# Designing a minibinder against BetI

A surface that mixes hydrophobic and charged groups poses a double problem: a binder must cover the nonpolar patches without leaving nearby charges buried and unpaired. The site considered here, on the HTH-type transcriptional regulator BetI, presented such a mixture across helices and loops. All structures and binding effects described below were predicted by computation, and none was measured.

Target sequence: MPKVGMKPIRQAQLIEATLVSVARLGLHGTTVNSISKIAGVSAGVISHYFGGKQELLEATVRFLLQSLQDELFARLNEVTKQDPLARLDAIIDANFCQFQIDDDSAKTWMAFWSQAMHEPELARLQRVNERRLHSNLKYSLRPLLDADQVDDAAESIAAMIDGLWLRGALSEKTLDGQHAADLCKRFLRALL

Starting binder, 64 residues: SDFDNLTPEELALYARLYRELREIGYSDHGARLAFFVIRLRAAGSDEVEMQVDQAVEAKRKALQ

Predicted starting complex, target first:
């Protein structure tokens, strides 16, 4: 059987295995060996495609960020620019979509947040994440609020999203994405 | 940069490519991963499309 297209498949397997390993063992318990065992490949494959554990974690975070951005753009593309409230709802829904709230994704996000305080490239990725959310919220809040209220409202909604994620990740129950999104939307409407 | 916004043309193309991966049997998670890995190394949207087409064809042949 030809091996055409196997390079993307192996890279995808390693990223998936990293999500699973971080969820099961935590970041410090995750090793090249745990990732390669879960992925069903040799440790040399990690070195070849990513360089090492740190670079693979960074790639895994980039995957989560790209998936969030793709989800947001897909949802915003279905909403008219003339309905800023529907755009804000789409931003909230993207942050609580099933892929993002999945246990492996959520635990990897929490590990990322913890490590970003100590690792410069992860700190940069967190700044990208934060700036995207704030920019997208402010754009749609501007038609709904006085100019001097927009920044504080955007910060408050972002904090609500982060807080529900934090509480969900620390809970023994899986985060209920629809309920969390509904809470954020009610909070948003109370600010208007 | 690492997380440049998609143009409307790229958004439409990438939505179609995601759907093609799903139609040939990739799960939602699998399609997202495959798409990300292709975009990680591709020089632009033409190369992304070419590599997605290759992945779809490889999977189609594996199913025969």
């Amino acid at each position: 059987m030809p091996k055409v297209g196997m390079k993307p498949i192996r890279q995808a397997q390693l990223i998936e295995a990293t999500l699973v390993s971080v969820a099961r063992l935590g970041l410090h318990g995750t090793t090249v060996n745990s990732i390669s065992k879960i992925a069903g490949v040799s440790a040399g494959v990690i070195s070849h495609y990513f360089g090492g554990k740190q670079e693979l974690l960074e790639a895994t975070v980039r995957f989560l960020l790209q998936s969030l951005q793709d989800e947001l753009f897909a949802r915003l593309n279905e909403v008219t620019k003339q309905d800023p409230l529907a755009r804000l709802d789409a931003i909230i829904d993207a942050n609580f979509c099933q892929f993002q709230i999945d246990d492996d994704s959520a635990k990897t996000w929490m590990a990322f947040w913890s490590q970003a305080m100590h690792e410069p490239e992860l700190a940069r990725l967190q700044r990208v994440n934060e700036r995207r959310l704030h920019s997208n919220l402010k754009y749609s809040l501007r038609p709904l609020l006085d100019a001097d209220q927009v920044d504080d409202a955007a910060e408050s909604i972002a904090a609500m999203i982060d807080g529900l994620w934090l509480r969900g990740a620390l809970s023994e129950k899986t985060l209920d994405g629809q309920h969390a999104a509904d809470l954020c939307k009610r909070f948003l409407r109370a600010l208007l | 940069s690492d997380f440049d916004n998609l143009t409307p043309e790229e958004l439409a193309l990438y939505a179609r490519l995601y759907r093609e991966l799903r139609e040939i049997g990739y799960s939602d998670h699998g399609a997202r991963l495959a798409f990300f890995v292709i975009r990680l190394r591709a020089a632009g949207s033409d190369e992304v499309e070419m590599q997605v087409d290759q992945a779809v064809e490889a999977k189609r042949k594996a199913l025969q």

Each step mutated the best design so far and was judged against it. Mutations always refer to the binder.

## Step 1: F3Y, N5M and F36R

Per the model, F3Y, N5M and F36R together probably impaired recognition of the target. In the binder's opening loop, F3 had packed against target R62, L65, L125, V128 and R132, and N5 had hydrogen-bonded to target Q69. On binder helix 2, F36 had rested on target I15, R62, F63 and Q66. An arginine there may have brought like charges together, but the variant could not be placed reliably, and it was dropped.

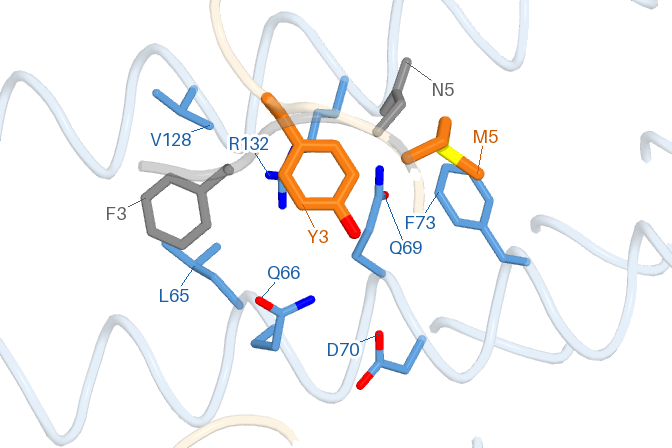
F3Y and N5M laid onto the earlier pose near target L65, Q69 and R132, with old side chains gray, new ones orange and target residues blue. These views use one predicted model apiece and draw its polar contacts as dashes; the description keeps to bonds found in a majority of the models.

## Step 2: L11R

L11R was expected to leave binding about as it was. The leucine, on binder helix 1, had touched target F73 and N77, while the arginine's placement was uncertain. The leucine's contacts apparently mattered little, and the starting design was retained.

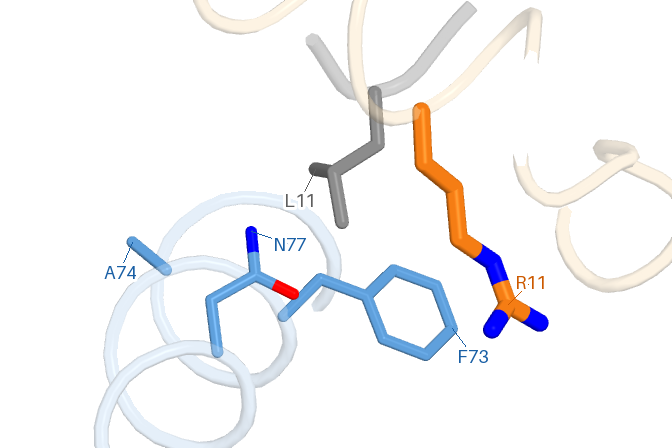
L11R beside target F73, A74 and N77.

## Step 3: F3D, N5W, R32D and F35H

The variant carrying F3D, N5W, R32D and F35H was predicted to engage the target less strongly than the best design so far. On binder helix 2, R32 had lain against target F63 and F99, with a hydrogen bond to S67 and a salt bridge to E71. Binder F35 had only grazed target D70. Aspartate at position 32 could have repelled target E71, although no dependable structure emerged to show this. The set was discarded.

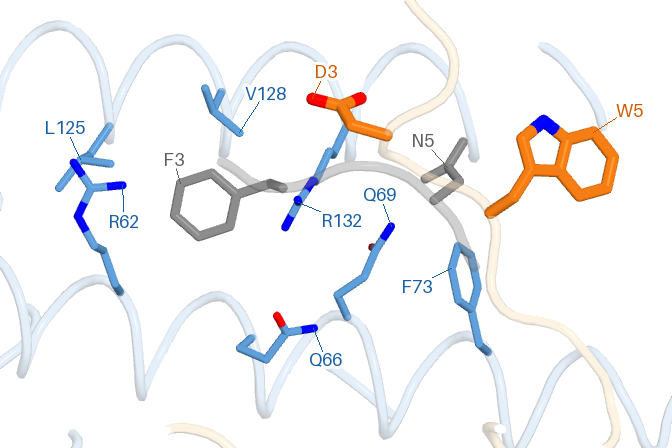
F3D and N5W on the earlier pose, near target R62, Q69, L125 and R132.

## Step 4: M50E

Computed binding after M50E was worse than that of the best design so far, and the variant was set aside. M50, on binder helix 3, had made no persistent target contact, and the mutant's pose was unresolved, so the contacts did not explain the loss.

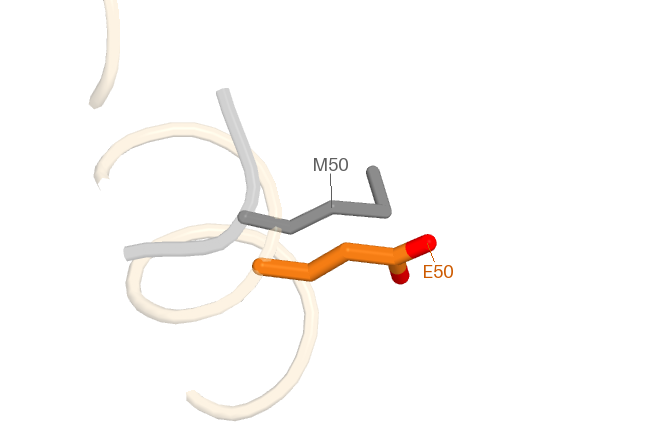
M50E on the earlier pose, with no target residue close enough to draw.

## Step 5: R32A

In the R32A variant, the binder's modelled hold on the target was weaker. No reliable pose resulted, but alanine lacks both the long chain that had covered target F63 and F99 and the guanidinium group that had met target S67 and E71. Either loss could have contributed, and arginine stayed.

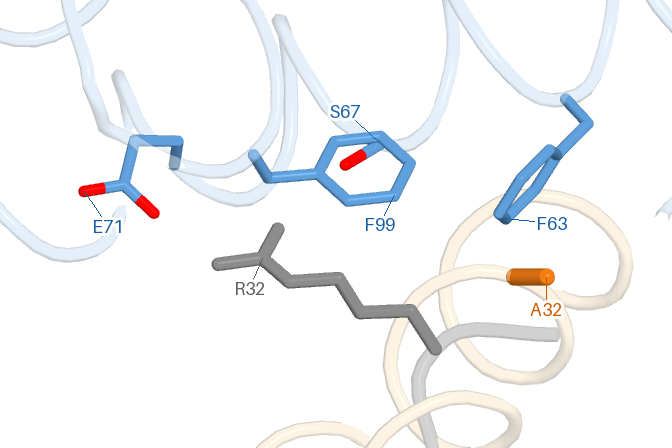
R32A on the earlier pose, among target F63, S67, E71 and F99.

## Step 6: L11R, R41L, M50E and K59F

According to the model, L11R, R41L, M50E and K59F together probably enhanced recognition greatly. On binder helix 2, R41 had hydrogen-bonded to the backbone of target Y49 but sat near the like charge of target K7. Leucine instead packed against target V4 and P8. On helix 3, where K59 had lacked a steady partner, F59 covered target P8, I9 and A12, and neighbouring binder A58 reached target I9.

Binder R11 and E50 made no lasting contacts and had not helped singly. Relief of repulsion and added nonpolar burial were therefore the likelier causes, though neither was isolated. All four mutations were carried forward.

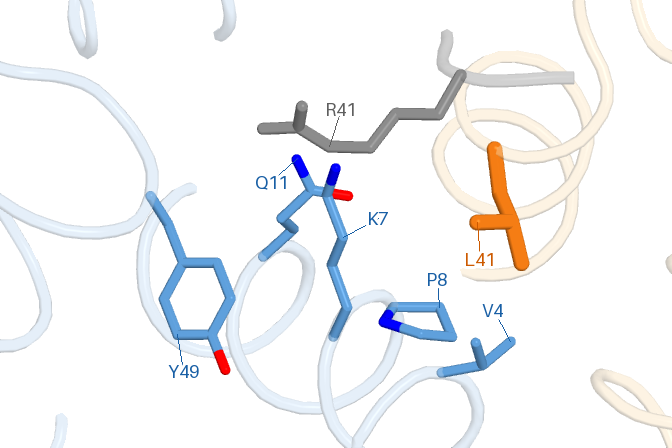
R41L near target V4, K7, P8 and Y49.

## Step 7: R32W

R32W was expected to weaken binding severely. The arginine had combined packing on target F63 and F99 with a salt bridge to E71, whereas the tryptophan variant had no trustworthy pose. A rigid, uncharged ring was apparently a poor substitute despite the aromatic neighbours, and it was rejected.

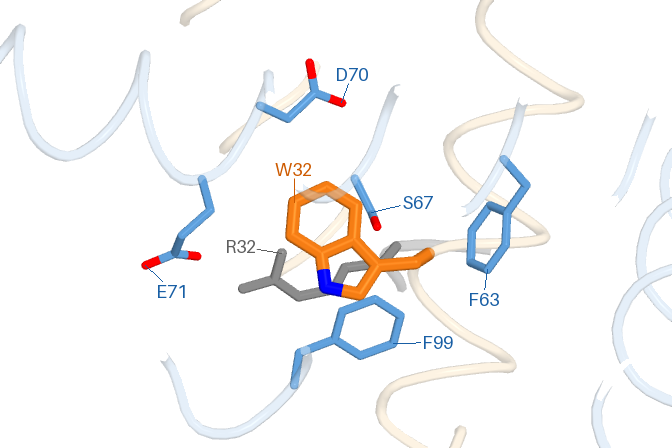
R32W beside target F63, S67, E71 and F99.

## Step 8: R32F, F35K, V37M and F59E

With R32F, F35K, V37M and F59E, the binder was predicted to engage the target far less strongly. Besides replacing R32, the set altered binder F35, which had leaned on target D70, and V37, which had fitted against target P8, Q11 and A12. It also put a charge where F59 had covered a nonpolar patch. The new geometry was uncertain, no single cause could be assigned, and nothing was kept.

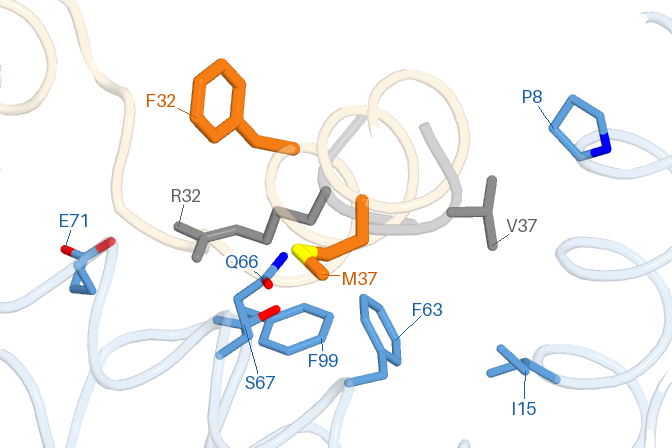
V37M and R32F on the earlier pose, near target P8, I15, F63 and F99.

## Step 9: H29R

Predicted binding after H29R was better than that of the best design so far. On binder helix 2, histidine had hydrogen-bonded to target E16 and touched F99. Arginine formed salt bridges with target E16, D102 and D104 while lying along L19, F63 and F99. Its reach and positive charge plausibly suited this acidic cluster. Elsewhere, binder D2 gained salt bridges to target R62 and R124, while some packing on target P8, I9 and A12 was lost. H29R was adopted.

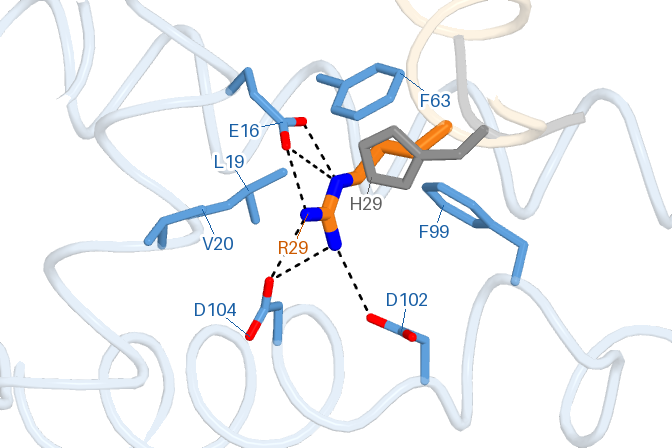
H29R among target E16, L19, F99, D102 and D104.

## Step 10: A55V

In the A55V variant, the binder's computed grip was weaker. Alanine, on binder helix 3, had only brushed target V4. Valine packed against it, but binder L41 lost its contact with V4, and binder Q54 lost its hydrogen bond to that residue's backbone. The larger side chain may have displaced more useful interactions, and alanine remained.

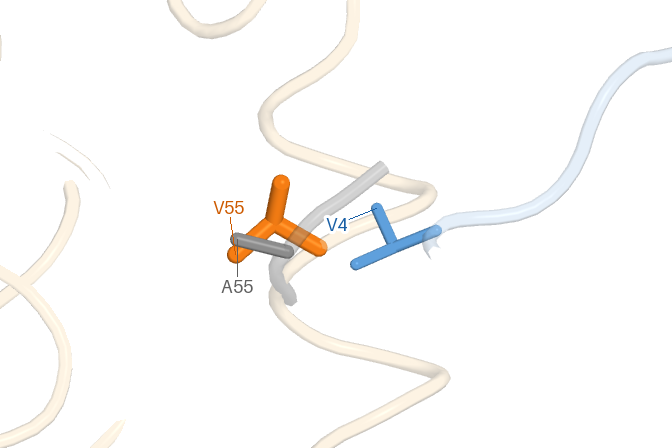
A55V next to target V4.

## Step 11: Q51I

Per the model, Q51I probably enhanced recognition of the target. Glutamine, on binder helix 3, had hydrogen-bonded to the backbone of target P2. Isoleucine packed against target K3, as binder E47 and E50 now did too, with E47 adding a salt bridge. Closer packing along the target's N-terminus seemingly outweighed the lost hydrogen bond, and Q51I was kept.

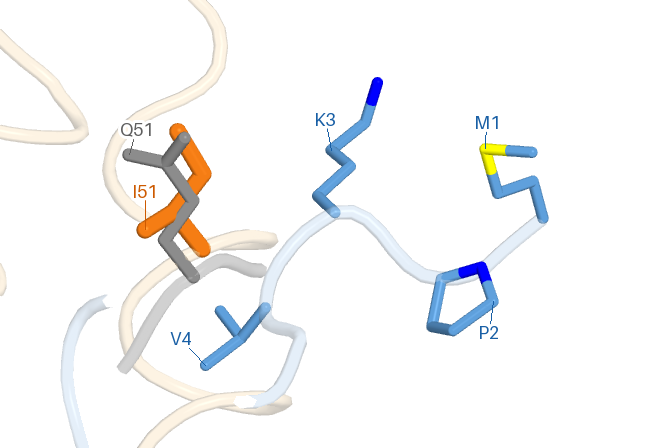
Q51I beside target M1, P2, K3 and V4.

## Step 12: L33I, F35V and E47F

L33I, F35V and E47F together were expected to improve binding. On binder helix 2, I33 preserved the leucine's contacts with target I15, E16 and F63 and added A12, while V35 no longer reached target D70. Binder loop position 47 traded its salt bridge with target K3 for packing on target M1. Binder R29 regained target L19 and binder R32 its hydrogen bond to target S67, although binder D2 lost its salt bridges. A better nonpolar fit may have explained the gain, but the credit belonged to the set, which was carried forward whole.

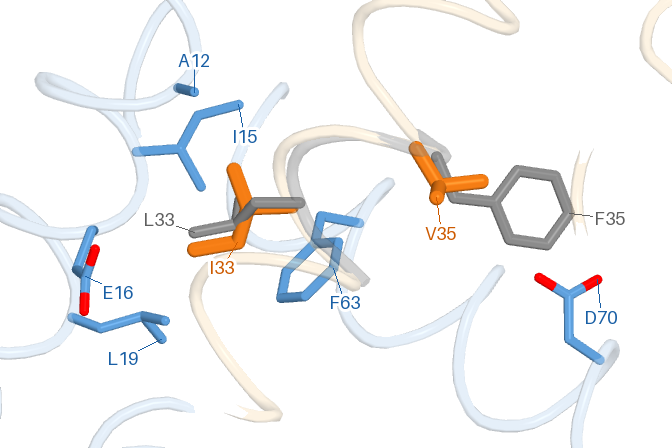
L33I and F35V near target A12, I15, F63 and D70.

## Step 13: R11L, F36D, R39L and Q54E

The variant with R11L, F36D, R39L and Q54E engaged the target far less strongly in the model. Of the phenylalanine's partners, binder D36 retained only target F63, and its charge lay near target D70. Binder R39, on helix 2, had paired with that same aspartate and touched target Q66, whereas leucine did neither. Attraction to D70 had thus plausibly become repulsion. Binder position 11 shifted from target F73 to A74 and N77, and binder E54 maintained the backbone hydrogen bond to target V4. The set was rejected.

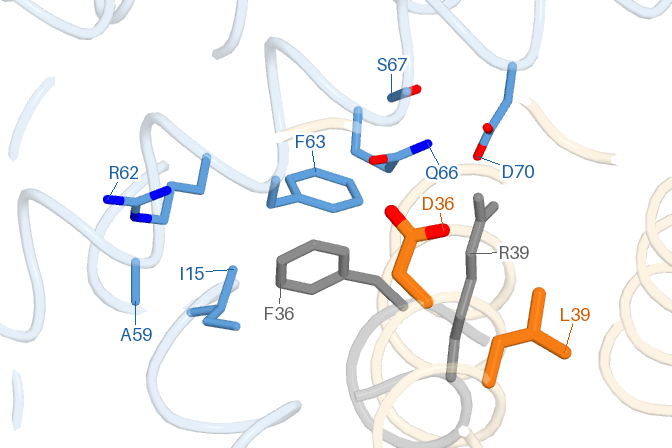
F36D and R39L near target I15, F63, Q66 and D70.

## Step 14: R32V, I51R and F59M

Modelled binding after R32V, I51R and F59M was far worse than that of the best design so far. Binder V32 reached target F63 but neither F99 nor S67. Binder R51 met target M1 instead of P2 and V4, and binder M59 kept target I9 but lost A12. Thinner coverage at several places probably contributed, and the variant was dropped.

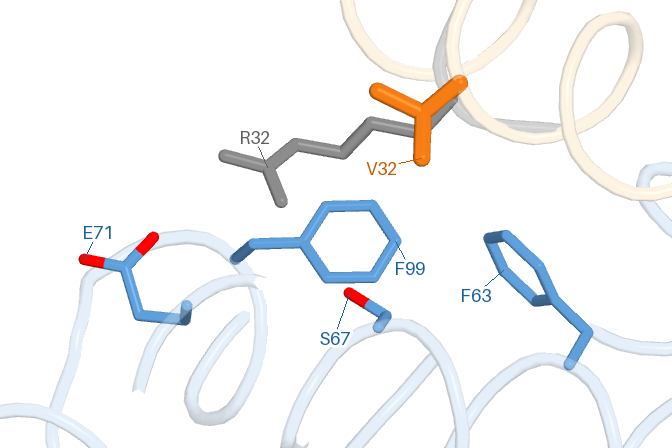
R32V among target F63, S67, E71 and F99.

## Step 15: V37A, F47N, A55I and A62L

With V37A, F47N, A55I and A62L, the binder's predicted hold was much weaker. Binder A37 kept target P8 but lost Q11 and A12, and binder N47 gave up target M1. Binder I55 packed on target V4 and P8, while binder L41 left V4, echoing step 10. On binder helix 3, L62 merely skimmed target I9 and Q13, where alanine had packed on I9. Both gaps and crowding may have hurt, and none of these mutations was retained.

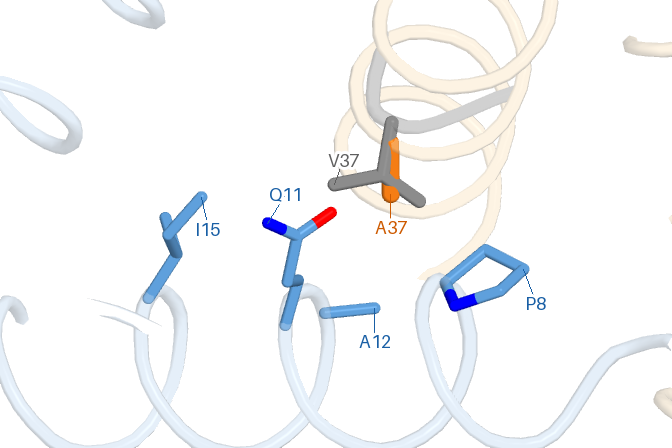
V37A beside target P8, Q11, A12 and I15.

## Step 16: F3D, Q54M and A62I

By the model's account, F3D, Q54M and A62I probably impaired recognition. Binder F3 had rested on target Q66, whereas aspartate only grazed target R132. Binder M54 still touched target V4 but lacked glutamine's hydrogen bond to its backbone. Binder I62 added target M6 to its contact with I9, apparently too little to compensate, and the set was discarded.

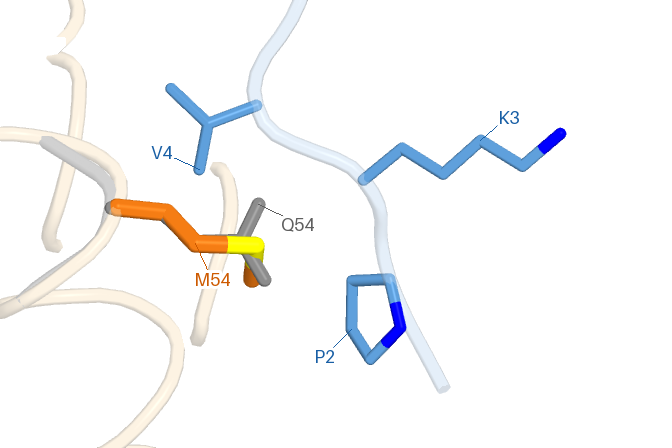
Q54M near target P2, K3 and V4.

## The resulting design

The best design overall came from step 12 and was predicted to bind far better than the start. It carried L11R, H29R, L33I, F35V, R41L, E47F, M50E, Q51I and K59F.

Final sequence: SDFDNLTPEERALYARLYRELREIGYSDRGARIAVFVIRLLAAGSDFVEEIVDQAVEAFRKALQ

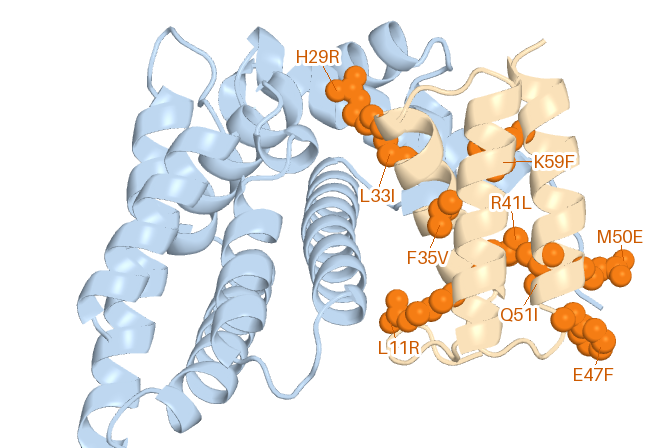
The whole final complex, with the target pale blue, the binder pale orange and side chains that differ from the start as orange spheres.

## What this target asked of a binder

The predictions favored an interface built on binder helix 2, with arginines around a hydrophobic centre. Binder R29 paired with target E16 and D104, R32 covered target F63 and F99 while bonding to S67, and R39 paired with target D70. Binder I33, F36 and V37 covered the surface around target A12, I15 and F63. Single mutations supported the arginines at 29 and 32, whereas evidence for the others came from contacts and combined changes.

Toward the target's N-terminus, the predictions favored nonpolar side chains at binder positions 41, 47, 51 and 59, although only 51 was tested alone. They also favored a small residue at 55 and, less certainly, a hydrogen-bonding one at 54. They argued against replacing R32, shrinking the hydrophobic centre, placing like charges near target K7 or D70, and adding bulk at 55 that cost neighbouring residues their contacts.